Mutating a minibinder against a nematode F-box associated protein

The target was an F-box associated domain-containing protein from Caenorhabditis remanei: MEIDCKSVVLRKNLIWDMKWNVFLQKWIAMETNQNLEYLELDHRELNVFRHRVLYGIPHEVVDEGVKRVLKIRSDATQEIRGGIDIKRIDGKTATFFEYRTTRIQFLAMSVH

The starting design was an 81-residue minibinder: MRYRLILDVVVSGRIAHIFVNFLFDLRIQGKDLNLEKEPVDEDSDALFRIKIWLPDNDSEEVKNLKKEIFDEYEKLLKKYN

A model of the two together, with the target as the first chain:
């Protein structure tokens, strides 16, 4: 199966918060991963992620009343409420949000 | 750019943890690869499916990256089964 994929899916991973922080800082600075469009991370609460991973990274907590339709894996989309936004130096936005089904929950990031 | 699947394997949680950290470090270095790590069974941490894609071309950069990835994978299998 071939895909035209600019994503990283790392569910139930054991990657340290500091490595995620470095990854995102380099993305914000356009040093690496310029073509990244989608990311799935280990299950954790969005507020925990904000405090532990986004340390030292400017971000905006988007009101839960705000609805957005964001691209996820493989041309699919997901309607999300709120989330946390970071901005790359070229003006692109990445939004972190919790993805939930009946039994599955993970944190995702979509670039738009 | 199109990507080609180069590895699609099921491995133990220990191998998956080490291998995914290696692959993530490659992304931090700016290497061009896509990766997925998902549990085989959502209720178990015993087995994970790992898929890796590289750019679909024959450049020396892609060939060297593929070798680096496969060498690490083979090393982990030998060490941990």
């Amino acid at each position: 199966m071939e895909i035209d994929c600019k994503s990283v899916v790392l569910r139930k991973n054991l990657i340290w918060d500091m490595k995620w922080n470095v990854f995102l800082q380099k993305w914000i600075a356009m040093e690496t991963n310029q073509n990244l469009e989608y990311l799935e991370l280990d299950h954790r609460e969005l507020n925990v992620f904000r405090h532990r991973v986004l340390y030292g990274i400017p971000h905006e907590v988007v009101d839960e009343g705000v609805k957005r339709v964001l691209k996820i894996r493989s041309d699919a989309t997901q309607e999300i409420r709120g989330g946390i936004d970071i901005k790359r130096i070229d003006g692109k936005t990445a939004t972190f949000f919790e993805y939930r089904t009946t039994r599955i929950q993970f944190l995702a990031m979509s670039v738009h | 750019m199109r990507y080609r699947l180069i590895l699609d394997v099921v491995v133990s949680g220990r191998i998956a943890h080490i291998f995914v950290n290696f692959l993530f470090d490659l992304r931090i270095q700016g290497k061009d690869l896509n990766l997925e790590k998902e549990p085989v069974d959502e209720d178990s941490d015993a087995l994970f499916r790992i898929k890796i894609w590289l750019p679909d071309n024959d450049s020396e950069e892609v060939k060297n990256l593929k070798k680096e990835i496969f060498d690490e994978y083979e090393k982990l299998l030998k060490k941990y089964n």

The site combined an exposed strand with a neighbouring helix. The binder's second strand paired with the backbone of target V9 and R11, while its first helix lay against target L10, L14, I15, K19, W20 and F23. Nearby, acidic binder residues met target R11, K12, R73 and R103.

Every structure and binding outcome here came from computation, not experiment. Each trial mutated the best design so far, called the reference, and was compared with it.

Trial 1. With N34V/E36V/W53L in place, predicted binding stayed about level. On the binder's second strand, V34 lost a hydrogen bond to the backbone of target C5, and V36 lost a salt bridge to target R73. All three positions kept their packing, against target C5, V9 and I3 respectively, suggesting that the polar links were dispensable. The starting design remained the reference.

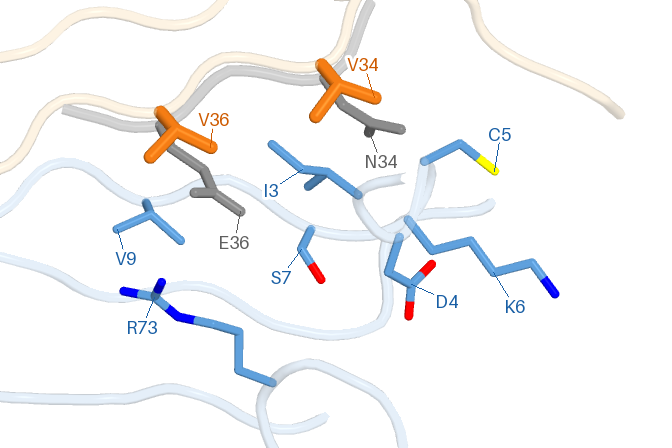
N34V and E36V near target C5, V9 and R73, with old side chains in gray, new ones in orange and target residues in blue. The close-ups each come from a single predicted structure, whose polar contacts are dashed; the description keeps to bonds found in a majority of the models.

Trial 2. Given S44D/D45G, the binder was expected to bind much as before. These loop mutations removed a glancing contact at position 44 and a salt bridge at position 45, both with target K12. That bridge apparently contributed little, and neither mutation was kept.

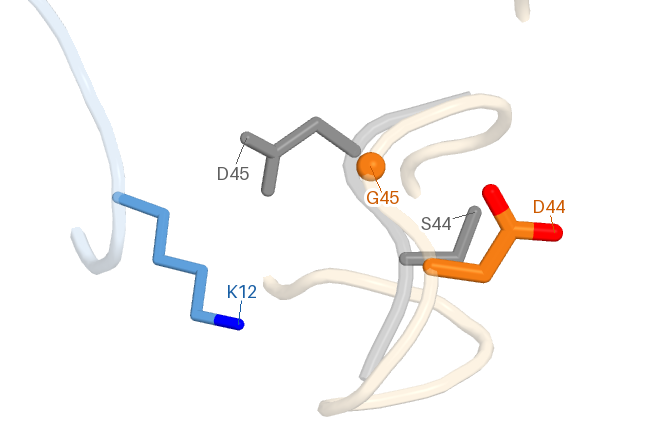
S44D and D45G beside target K12.

Trial 3. On this prediction, D32E/D45E made binding essentially no different. Both loop residues grew longer while keeping their charge. Binder position 32 still had no lasting target contact, and E45 only grazed target K12, again giving up the salt bridge at no apparent cost. The reference stood.

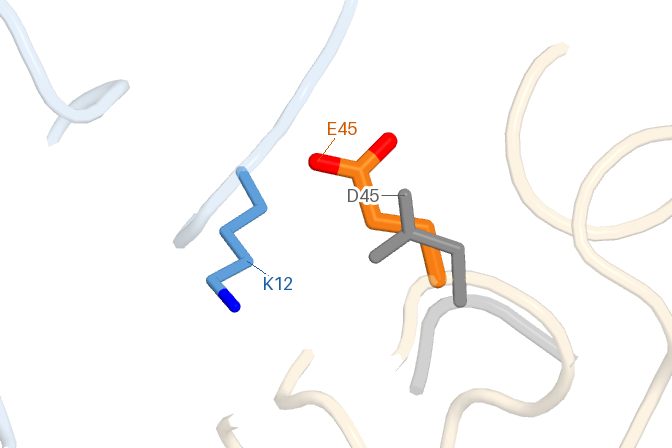
D45E beside target K12.

Trial 4. With Y3H/L35Y/F48W introduced, the computed affinity fell, and the set was dropped. Binder Y3 had brushed the target's N-terminal segment, L35 had rested on target V8 and L10, and F48 on target K12. The larger aromatics may have fitted poorly, but the mutant could not be placed reliably, leaving the cause open.

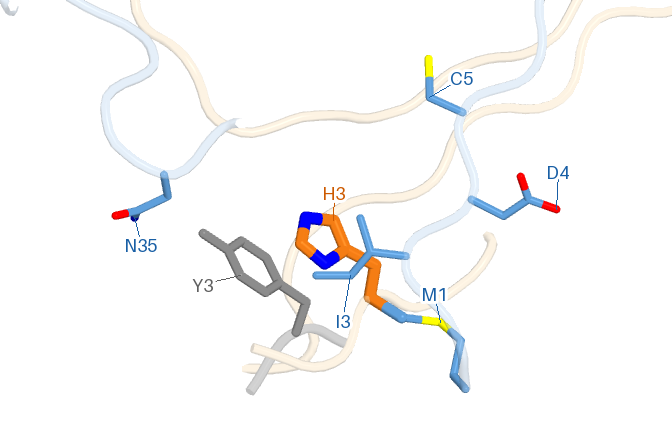
Y3H near target M1, I3, D4, C5 and N35.

Trial 5. With L5P/H17Q in place, modelled binding hardly moved. On the binder's helix, Q17 only skimmed target L14, where histidine had packed, and N21 lost its hydrogen bond to target K19. Position 5, in the first strand, stayed at the fringe near target M1. Neither original side chain seemed essential, and the reference was unchanged.

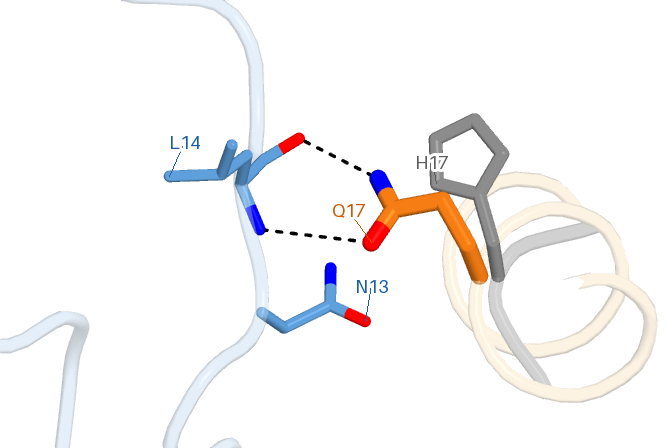
H17Q beside target N13 and L14.

Trial 6. Given F24I/F48V, the binder was predicted to bind far worse, and both mutations were discarded. Its helix residue F24 had nestled among target L10, I15, K19, W20 and F23, while F48, on the third strand, had leaned on target K12. No dependable bound structure emerged. Isoleucine plausibly could not fill the space of the F24 ring, although the two mutations were not tested apart.

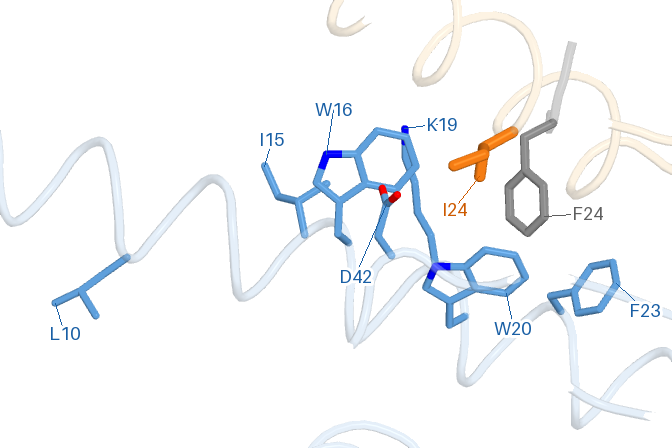
F24I among target L10, I15, W16, K19, W20 and F23.

Trial 7. On this prediction, Y3Q/L5M/L35M left binding about the same. Binder Q3 settled against target I3 and C5, while M5 lost a faint contact with target M1. Binder M35 preserved both the packing against target V8 and L10 and the backbone pairing with V9, so a flexible hydrophobic chain appeared able to replace leucine. Nothing was carried forward.

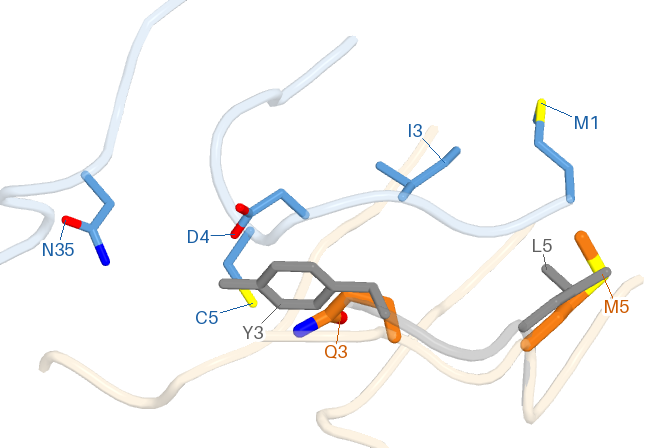
Y3Q and L5M near target M1, I3, C5 and N35.

Trial 8. With N21E/K37W/D45Q introduced, the predicted affinity dropped, and the reference stayed. Binder N21 had hydrogen-bonded to target K19, D45 had bridged to target K12, and K37 had paired with the backbone of target V9 and R11. The mutant's position was too uncertain to read new contacts. Since earlier changes at position 45 were tolerated, suspicion fell on the bulky tryptophan in the pairing strand, or on E21.

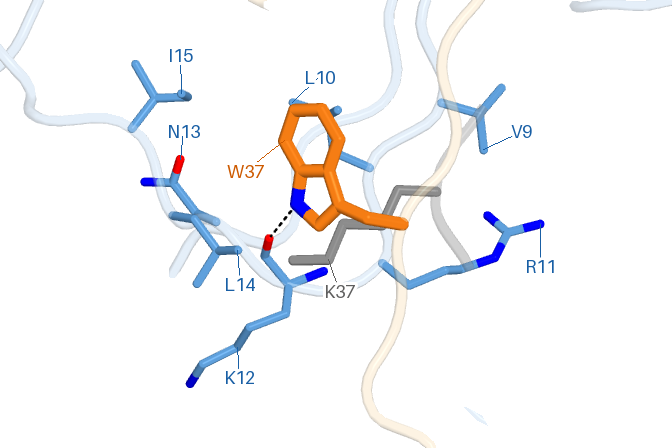
K37W alongside the target stretch from V9 to I15.

Trial 9. With R27L/L33F/K37M in place, predicted binding rose sharply, and this became the reference. On the binder's helix, L27 gave up arginine's side-chain hydrogen bond to target N33, kept the backbone one, and packed against target V8 and F23. Binder M37 retained the strand pairing and now lay against target K12 and L14, while loop residue F33 only brushed target K6 and S7. Elsewhere, binder V20 and N21 gained contacts with target L14, and binder D32 formed a salt bridge with target K6. Replacing positive charges with hydrophobic chains probably suited this greasy, lysine-bordered surface, though no single mutation could take the credit.

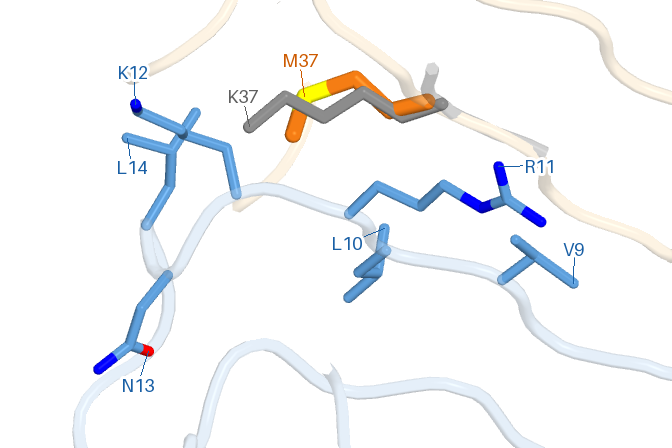
K37M alongside the target stretch from V9 to L14.

Trial 10. Given Q29E/L47E, the binder was expected to bind about as well as the new reference, which was retained. Helix position 29 grazed target T32 before and after, and strand position 47 stayed off the interface. The added charges found no partners, which probably explained the flat result.

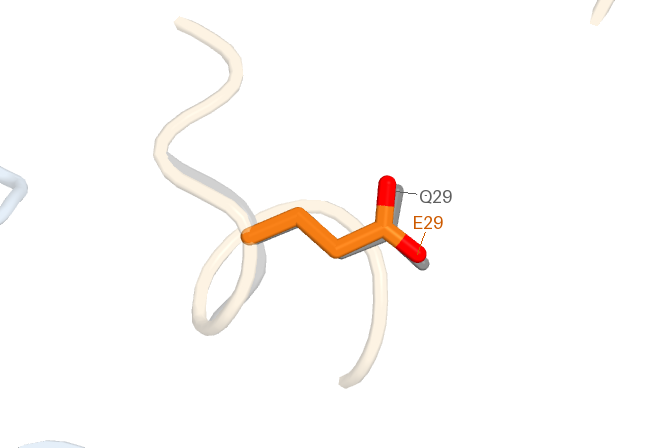
Q29E on the binder, with no target residue near enough to be drawn.

Trial 11. On this prediction, V10I/M37L/F48Y made little difference to binding, and the set was not adopted. Binder L37 kept methionine's contacts and added target L10, Y48 lay against target K12 as phenylalanine had, and I10 made no lasting contact. Position 37 seemed to accept either medium-sized hydrophobic chain.

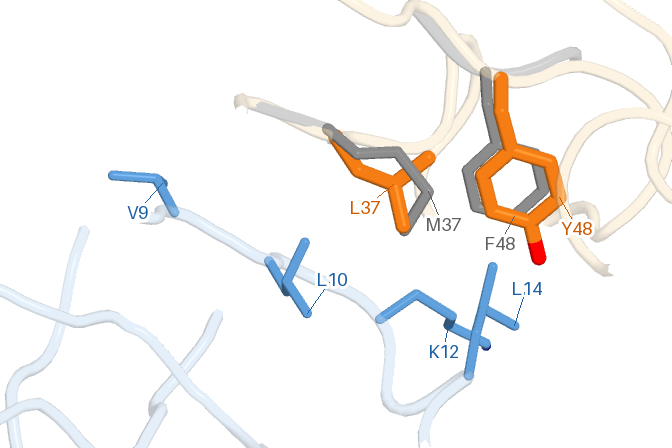
M37L and F48Y near target V9, L10, K12 and L14.

Trial 12. With L27A/E42A introduced, the modelled affinity fell. Binder A27 still reached target F23 but no longer V8, and loop residue A42 lost contact with target I104. Binder I28 also lost its backbone hydrogen bond to target K26. New contacts with target M1 and I3 apparently did not make up for the shortened side chains, and the pair was dropped.

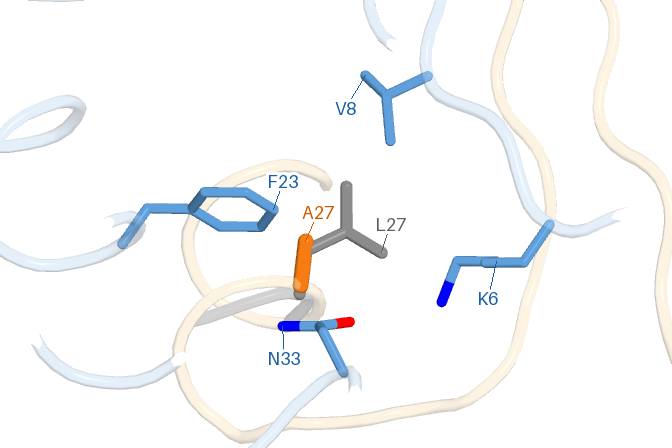
L27A near target K6, V8, F23 and N33.

Trial 13. With V20Y/L27P/L35E in place, predicted binding fell steeply, leaving the reference unchanged. Together, the original binder residues had covered target V8, L10, L14 and F23. There was no trustworthy model of the new complex, but each mutation carried a plausible cost: tyrosine could crowd the interface, proline could distort the helix, and glutamate could bury a charge against target L10.

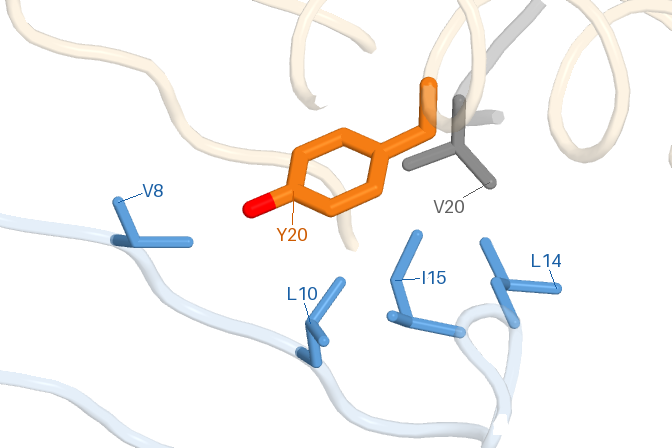
V20Y near target V8, L10, L14 and I15.

Trial 14. Given G30A/F33D/E42D, the binder was predicted to bind much more weakly, and these loop mutations were discarded. Binder A30 lost a light contact with target T32, D33 gained a backbone hydrogen bond to target K6, and D42 traded packing against target I104 for a salt bridge with R103. Those contacts did not explain so large a drop. Losing the glycine or phenylalanine may have disfavored the loop shape between helix and strand.

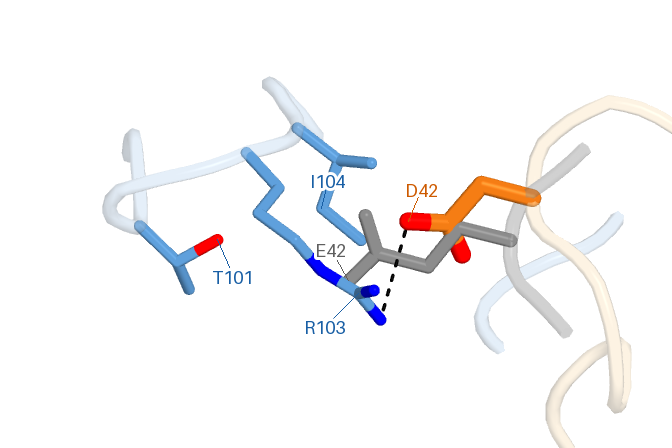
E42D near target T101, R103 and I104.

Trial 15. On this prediction, E36S/E38V made binding stronger, and the design became the reference. On the binder's pairing strand, S36 lost the salt bridge to target R73 and most of its contact with target V9. Binder V38 still packed against target R11, whose salt bridge passed to binder E42. Valine's preference for strands, or less crowding of negative charge, may have helped, but the contacts alone gave no clear reason.

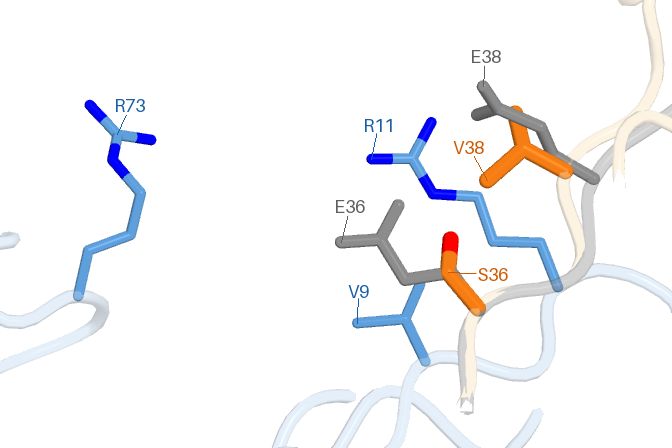
E36S and E38V near target V9, R11 and R73.

Trial 16. With N21D/L35F introduced, the computed affinity declined, and the pair was not kept. Binder D21 gained a salt bridge to target K19. Binder F35 packed against target V8 as well as L10, but lost its backbone pairing with target S7. The ring may have nudged the strands apart, consistent with the earlier tyrosine trial, although an acid at binder position 21 had also appeared in a losing set.

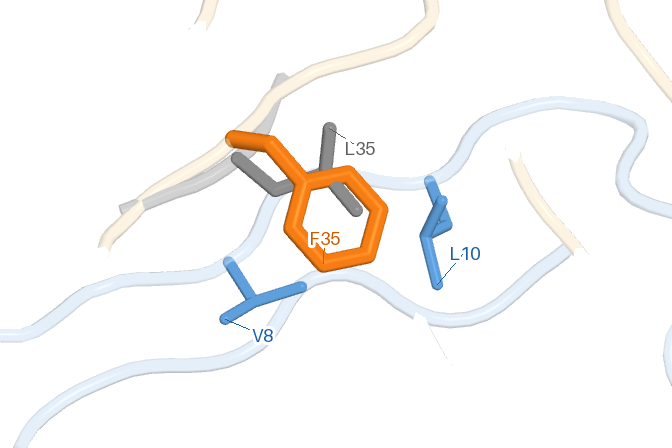
L35F beside target V8 and L10.

Trial 17. With V20D/I28Q/Q29N in place, predicted binding weakened, and the reference held. On the binder's helix, D20 loosened from target L10, Q28 exchanged packing against target K19 and F23 for V22, and N29 stayed peripheral. Binder F24 also lost contact with target L10. Making this helix face more polar probably spoiled its fit to the hydrophobic patch.

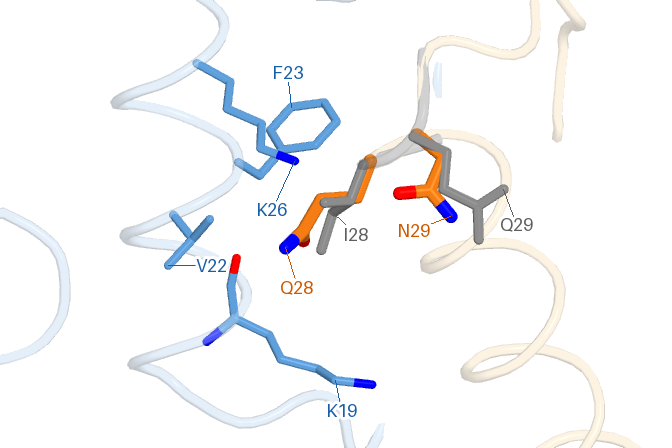
I28Q and Q29N near target K19, V22, F23 and K26.

The best design came from trial 15, carried R27L/L33F/E36S/K37M/E38V, and was predicted to bind far better than the start: MRYRLILDVVVSGRIAHIFVNFLFDLLIQGKDFNLSMVPVDEDSDALFRIKIWLPDNDSEEVKNLKKEIFDEYEKLLKKYN

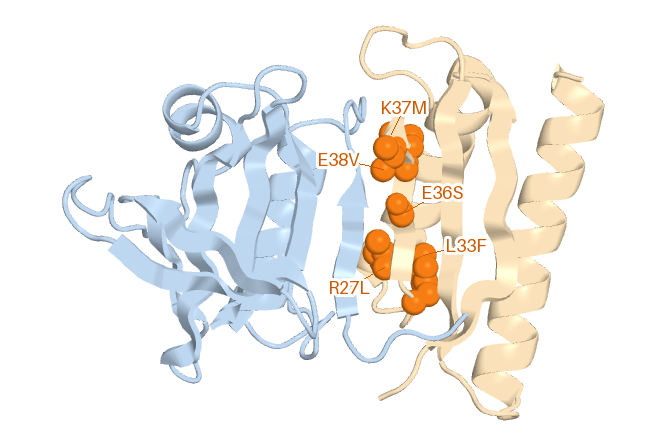
The final complex, with the target in pale blue, the binder in pale orange and the mutated side chains as orange spheres.

Overall, the predictions favored a binder that paired a strand with target S7, V9 and R11 and covered the adjacent patch with a hydrophobic helix face. On the binder's helix, that meant aromatic F24 surrounded by aliphatic V20, L27 and I28. On its strand, it meant leucine or methionine at positions 35 and 37, with uncharged S36 and V38. The best design also had G30, F33 and E42 in its loops and an aromatic ring at position 48. Because mutations came in groups, these individual preferences remained inferences.

The predictions argued against sets that shrank binder F24 or L27, put polar residues or proline on the hydrophobic helix face, added a charge at position 35, or placed aromatics at 35 or 37. Salt bridges from binder positions 36, 38 and 45 appeared expendable, and new ones elsewhere did not rescue a design. Close hydrophobic fit and intact backbone pairing were the better guides to predicted binding.